Student: The target is a CoA-binding domain-containing protein from Chloroflexota: MNPDQNYSIIIDKIFGSTNAIAIVGLSDDPTRPSYRIGSYLIDNGYKVIPVNPKINFVLGQKSYPDLLKIPDQIDMVNIFRRSELVKPIVEEAIKIGVKSIWMQDGIEDSNAAKIATEAGIMVIMDDCIYRQHKLKSVKPN

The starting nanobody is: QLQLVESGGGLVQAGGSMRLSCAASRNIKHYETGWHRQAPGKQRELVAKIVNRYTIYADSVKGRFTISRDNTKNTVYLQMNSLKVEDTAVYYCAAENVLEGLEYWGQGTQVTVSS

Backbone model:
Amino acid sequence: MNPDQNYSIIIDKIFGSTNAIAIVGLSDDPTRPSYRIGSYLIDNGYKVIPVNPKINFVLGQKSYPDLLKIPDQIDMVNIFRRSELVKPIVEEAIKIGVKSIWMQDGIEDSNAAKIATEAGIMVIMDDCIYRQHKLKSVKPN
Amino acid sequence: QLQLVESGGGLVQAGGSMRLSCAASRNIKHYETGWHRQAPGKQRELVAKIVNRYTIYADSVKGRFTISRDNTKNTVYLQMNSLKVEDTAVYYCAAENVLEGLEYWGQGTQVTVSS
């Protein structure tokens, strides 16, 4: 199987198993990608839970200081933190039993990804959930 | 600001091959990048596009055209094989930042396929 085709299949599986998304590093600045992407996901029916210790509320949602404080079940952790901060977030995601971890554009940690995949978690690195969601929802003309 | 410059177009006989290049002024890894074409009197149409790690082709070019990208050179290529007269068009390189709704286009390069 072509690696690119396998990657597309993994993305389909992730979207098919996702309702609740914790966004780590969701900003309260409407001009930032994390805010805009959070807003997009809410508009498309996802439950978005902000994780940012500097923020109490954003997008009408309570923000939590870390993943371990979220009382809800989480299907996906979407990460907007620079790569050197990823590993502890992945470790928390494993503890709470998420189905997938999605590192946004420019964010990757191959060692943390390996730990997550060995725990049975689907992992996307260095890609944009907005770009992929739009592509999967809209067919070319 | 992103600038795109196409090269490699020209005249080719039917059945021949040609490779187009599109040099970007900065890193394009996280853009949807690709090629569109516009034949005289027709609307511009998608030919091929790279979305991160996979590719999309128009049905009319599948199996004949191959898109690739070299992120170290900020360059997108279109290898066109088994060319037909109906492939004659101006070919445009495009890059899209989908989140921001921004599109960037090259000036176009003419490809003419003679019978």
């Amino acid at each position: 199987m072509n690696p690119d085709q396998n990657y597309s299949i993994i993305i389909d599986k992730i979207f098919g198993s996702t309702n609740a998304i914790a966004i780590v590093g969701l900003s309260d600045d409407p001009t930032r990608p994390s805010y805009r992407i959070g807003s997009y996901l809410i508009d498309n029916g996802y439950k978005v839970i902000p994780v940012n210790p500097k923020i109490n509320f954003v997008l009408g949602q309570k923000s939590y200081p870390d993943l371990l404080k979220i009382p809800d079940q989480i299907d996906m952790v979407n990460i907007f933190r620079r790569s050197e901060l990823v590993k502890p977030i992945v470790e928390e995601a494993i503890k709470i039993g998420v189905k997938s971890i999605w590192m946004q554009d420019g964010i990757e940690d191959s060692n943390a990804a390996k730990i997550a995949t060995e725990a049975g978690i689907m992992v996307i690195m260095d890609d944009c959930i907005y770009r992929q969601h739009k592509l999967k929802s809209v067919k070319p003309n | 600001q992103l600038q795109l410059v196409e090269s490699g177009g020209g005249l080719v006989q039917a059945g021949g091959s040609m490779r187009l290049s599109c040099a970007a002024s900065r890193n394009i890894k996280h853009y949807e990048t690709g090629w569109h074409r516009q034949a005289p009197g027709k609307q511009r149409e998608l030919v091929a596009k790279i979305v991160n790690r996979y590719t999309i082709y128009a049905d009319s070019v599948k199996g004949r055209f191959t898109i690739s990208r070299d992120n170290t050179k900020n360059t997108v290529y279109l290898q066109m094989n088994s060319l037909k007269v109906e492939d004659t068009a101006v070919y445009y390189c495009a890059a899209e930042n989908v989140l921001e709704g921004l599109e960037y286009w090259g000036q176009g390069t003419q490809v003419t396929v003679s019978s």

Where do they meet?

Tutor: The structures and every effect on binding come from computational prediction, not measurement. Numbering runs sequentially along each chain, without an antibody scheme.

The site is mostly helical. The binder's CDR1 reaches target loop residues D105 and D126, CDR2 lies against Y7, D127, R131 and L135, and CDR3 covers P33, R36, I37, Y130 and K134.

Student: What does the binder mutation H30N do?

Tutor: H30 in CDR1 rests against target D105 and D126, hydrogen-bonds to D126 and makes a backbone hydrogen bond with R131. The mutant is predicted to bind more weakly than the start. It has no reliable pose, but asparagine may be too small to replace the ring's packing.

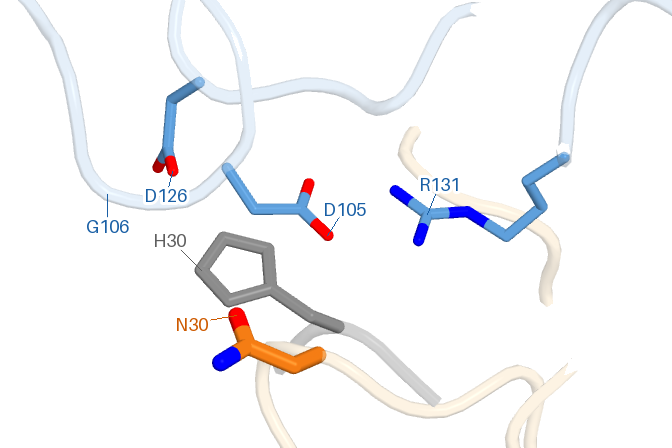
H30N overlaid on the earlier pose near target D105, D126 and R131, with the old side chain gray, the new orange and target residues blue. Throughout, dashed lines are the polar contacts of just the one model drawn; the text goes by what most predictions agree on, which may be fewer bonds.

Student: And N52G, in CDR2?

Tutor: N52 touches target D127 and hydrogen-bonds to it. Predicted affinity falls. The new contacts are uncertain, though glycine has no side chain to make that bond and may loosen the loop.

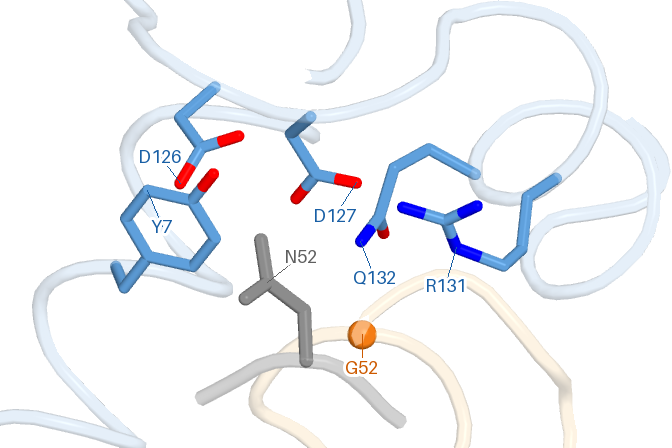
N52G beside target D127, R131 and Q132.

Student: What about V51L next door?

Tutor: V51 sits against target R131 and L135. Leucine is predicted to weaken binding. No dependable pose emerges; perhaps the longer side chain crowds a spot that valine fits.

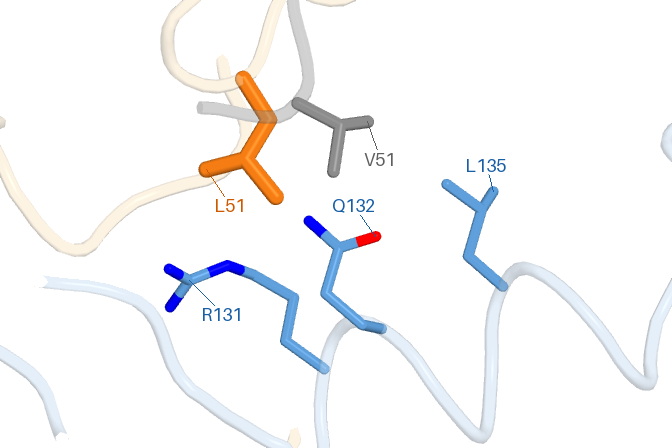
V51L overlaid on the earlier pose, near target R131 and L135.

Student: How does V98E fare in CDR3?

Tutor: V98 lies against target Y130 and K134. This mutant is predicted to bind worse. Its placement is unclear, but a carboxylate probably suits the aromatic surface of Y130 poorly.

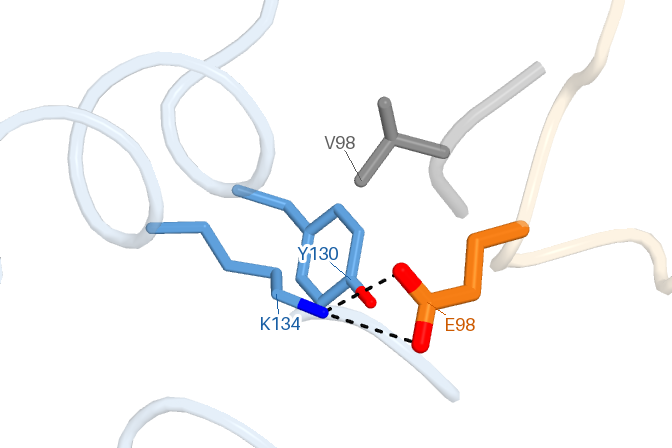
V98E beside target Y130 and K134.

Student: And L99I?

Tutor: L99 nestles among target P33, I37 and Y130. The modelled interface deteriorates, so the start remains the running best. Without a trustworthy pose, it is only a guess that branching nearer the backbone fits this hydrophobic patch less well.

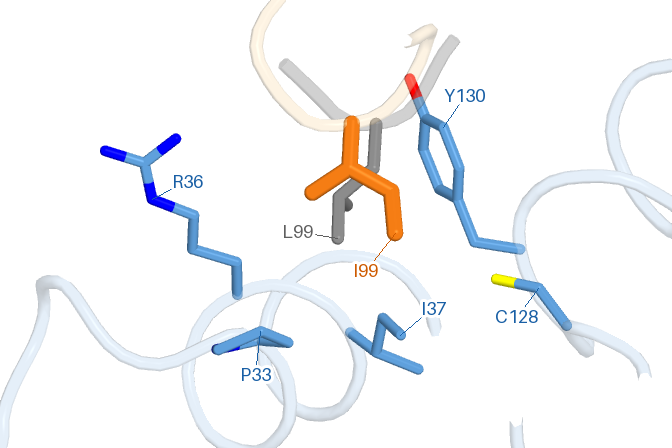
L99I among target P33, I37 and Y130.

Student: What happens with N52S?

Tutor: Serine replaces the asparagine that bonds to target D127, and the mutant is predicted to bind more tightly, becoming the running best. S52 hydrogen-bonds to target D127 and Q132. Binder Y54 gains packing against target Y7 and Q132, while binder H30 loses its packing against D126. The shorter polar side chain may let CDR2 settle closer.

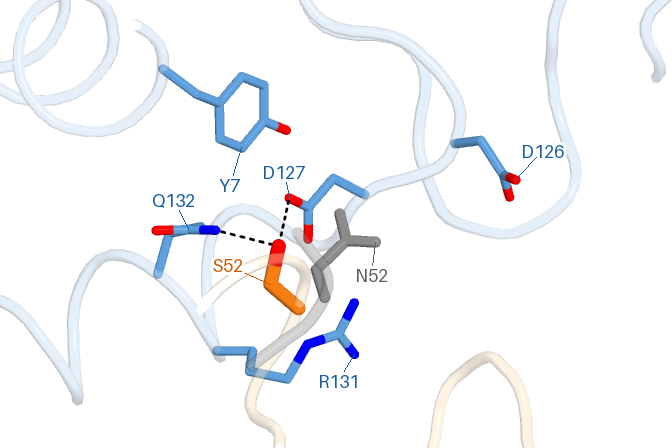
N52S near target Y7, D127 and Q132.

Student: With S52 carried forward, what does L99V do?

Tutor: L99 still contacts target P33, I37 and Y130. Valine is predicted to weaken binding. The pose is uncertain, but a shorter side chain plausibly cannot span the patch.

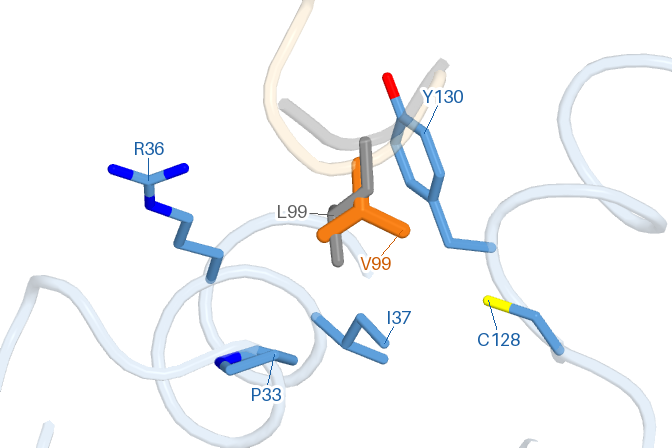
L99V among target P33, I37 and Y130.

Student: And V98F?

Tutor: This puts a ring where valine meets target Y130 and K134. Predicted affinity falls sharply. The mutant cannot be placed reliably; phenylalanine may be too bulky, suggesting that hydrophobicity alone is not enough here.

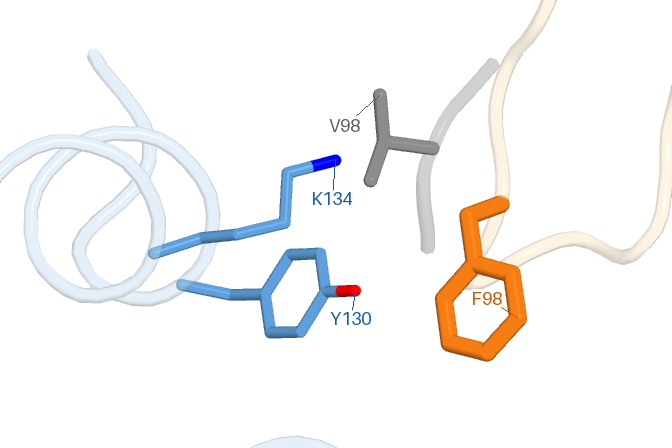
V98F beside target Y130 and K134.

Student: What does L99I do in the S52 background?

Tutor: Leucine again starts against target P33, I37 and Y130, and the mutant is predicted to bind worse than the running best. I99 keeps target I37 and Y130 and reaches C128, but loses P33. Leucine's shape therefore seems to matter, perhaps through its reach toward P33.

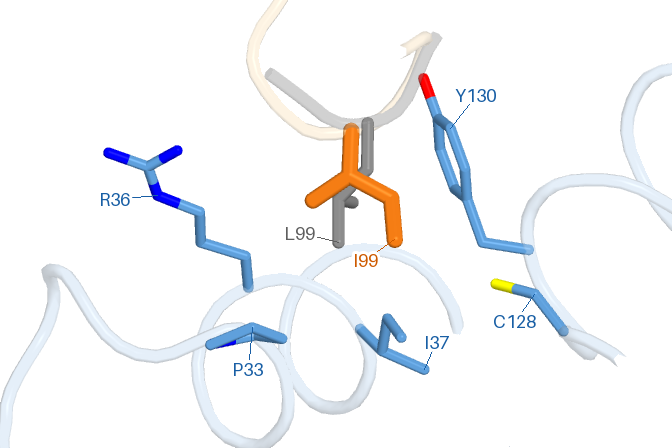
L99I near target P33, I37, C128 and Y130.

Student: How about S52L?

Tutor: S52 hydrogen-bonds to target D127 and Q132. With leucine, the nanobody is predicted to bind far more weakly. There is no reliable pose, but leucine's side chain cannot make those bonds and probably crowds a polar spot.

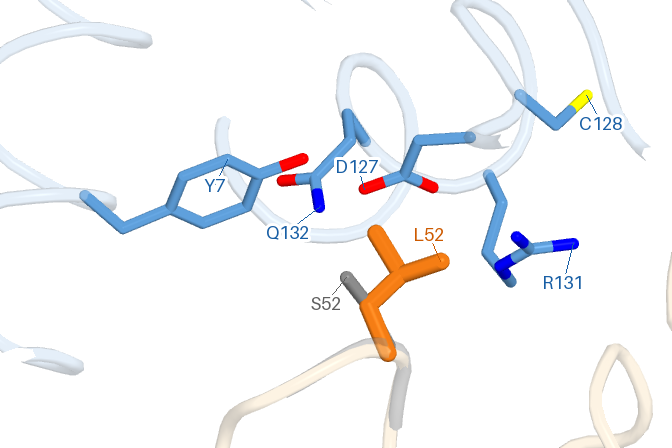
S52L overlaid on the earlier pose, near target D127, R131 and Q132.

Student: And S52M?

Tutor: The same hydroxyl, bonded to target D127 and Q132, is removed. The modelled interface deteriorates greatly. The contacts are unresolved, but methionine's flexibility apparently does not make up for being large and nonpolar.

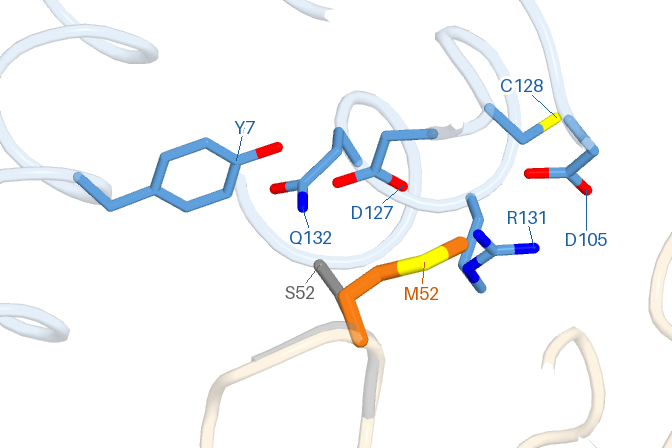
S52M overlaid on the earlier pose, near target D127, R131 and Q132.

Student: What does Y54I do in CDR2?

Tutor: Y54 lies against target Y7, S8, Q132 and L135, and hydrogen-bonds to Q132. Predicted affinity rises sharply, and Y54I joins N52S in the running best. I54 keeps Y7, S8 and L135 but leaves Q132, and binder S52 also loses its bond to Q132. These losses do not explain the gain; possibly a compact aliphatic side chain fits these helices more comfortably.

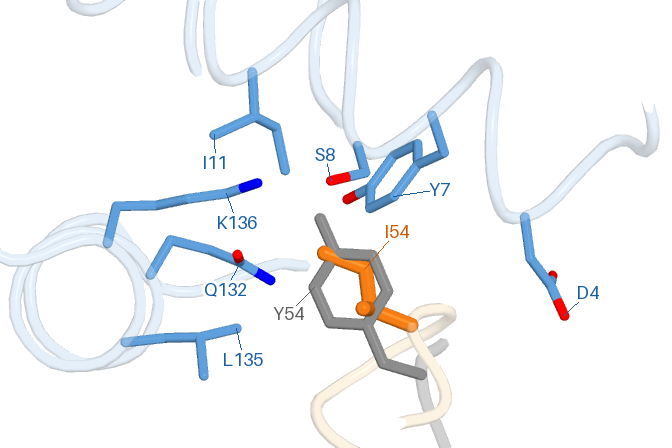
Y54I near target Y7, S8, Q132 and L135.

Student: How does V98E fare on this running best?

Tutor: V98 still rests on target Y130 and K134. The mutant is predicted to bind far worse. E98 forms a salt bridge with K134, and binder S52 gains hydrogen bonds to target R131 and Q132, but the packing against Y130 disappears. The new polar contacts seemingly cannot repay the loss of a snug hydrophobic one.

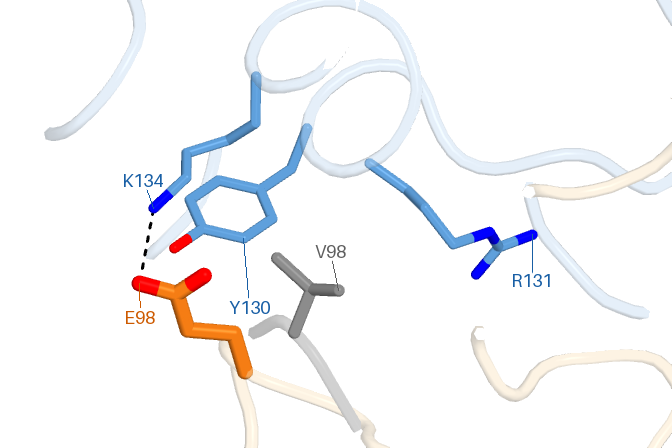
V98E near target Y130, R131 and K134.

Student: And E32T, in CDR1?

Tutor: E32 leans on target R131 without forming a salt bridge. Threonine is predicted to strengthen binding, so the running best takes it on. T32 only grazes R131, but binder V98 now packs against that arginine, and binder S52 gains hydrogen bonds to it and to target Q132. The benefit may be indirect, with the smaller residue leaving room for its neighbours to engage.

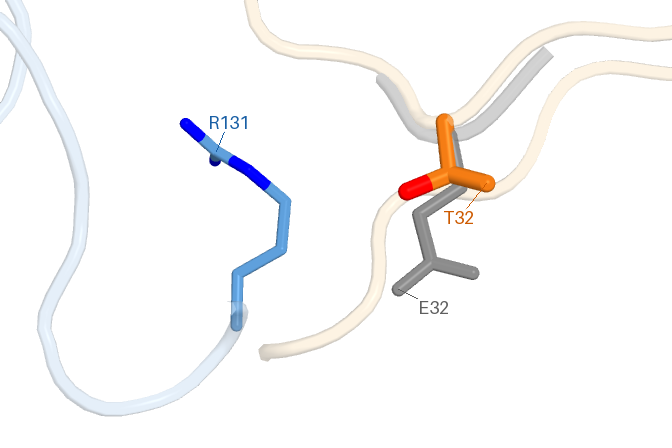
E32T beside target R131.

Student: What about R53H?

Tutor: R53 in CDR2 lies against target Y7. The mutant is predicted to bind more weakly. H53 also touches Y7, so the contacts do not explain the difference, though arginine's positive charge may suit the aromatic ring better.

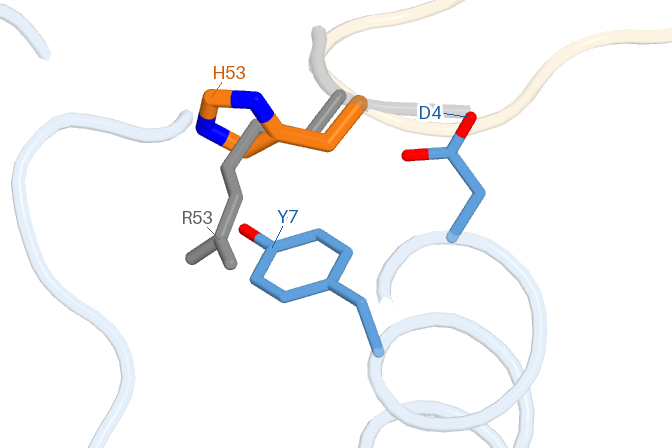
R53H near target D4 and Y7.

Student: And S52T?

Tutor: S52 now hydrogen-bonds to target D127, R131 and Q132. Predicted affinity is about unchanged, and the running best keeps serine. T52 retains the bonds to D127 and R131, loses the one to Q132 and adds packing against D127. Either small hydroxyl side chain appears to fit.

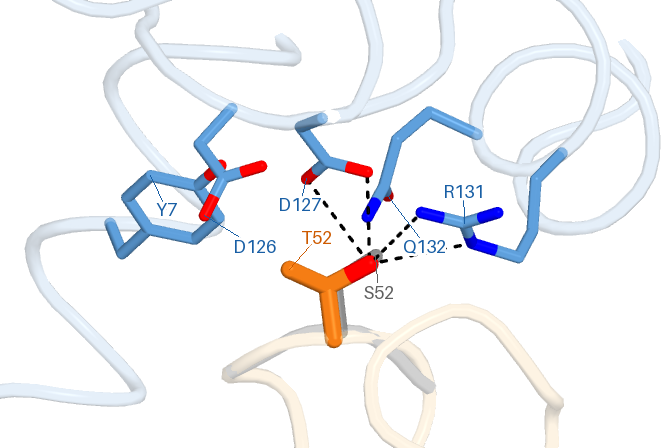
S52T near target D127, R131 and Q132.

Student: Which design comes out best overall?

Tutor: The one carrying N52S, Y54I and E32T, which is predicted to bind far more tightly than the start and has a confidently modelled interface. Its sequence is: QLQLVESGGGLVQAGGSMRLSCAASRNIKHYTTGWHRQAPGKQRELVAKIVSRITIYADSVKGRFTISRDNTKNTVYLQMNSLKVEDTAVYYCAAENVLEGLEYWGQGTQVTVSS

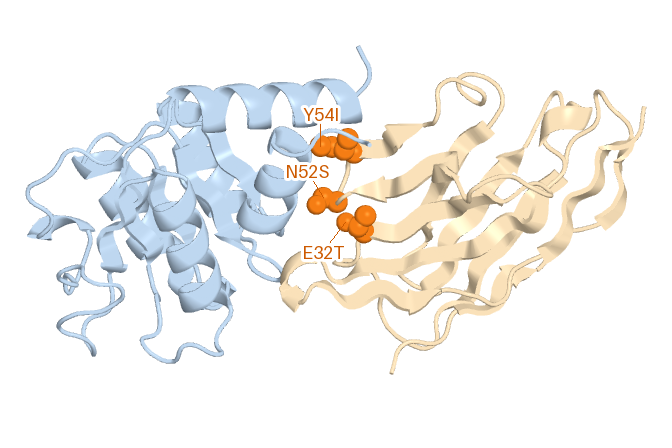
The whole final complex, with the target pale blue, the binder pale orange and side chains that differ from the start as orange spheres.

Student: So what does this target want from a binder?

Tutor: In CDR2, the predictions favor a small hydroxyl side chain at 52, bonding to target D127 and its neighbours, and isoleucine over tyrosine at 54, against Y7 and S8. They prefer valine at 51, against R131 and L135, and arginine at 53, against Y7. In CDR3 they favor hydrophobic residues of a particular shape: valine at 98, against Y130 and R131, and leucine at 99, across P33, I37 and Y130. In CDR1 they favor histidine at 30, by D105 and D126, and threonine over glutamate at 32.

Binder K29 and E100 form salt bridges with target D126 and R36 respectively, and binder I56 touches target L135, though no mutant tests their importance.

The largest predicted penalties come from large nonpolar residues at 52 and from phenylalanine or glutamate at 98. The predictions also disfavor glycine at 52 and side chains branched near the backbone at 99.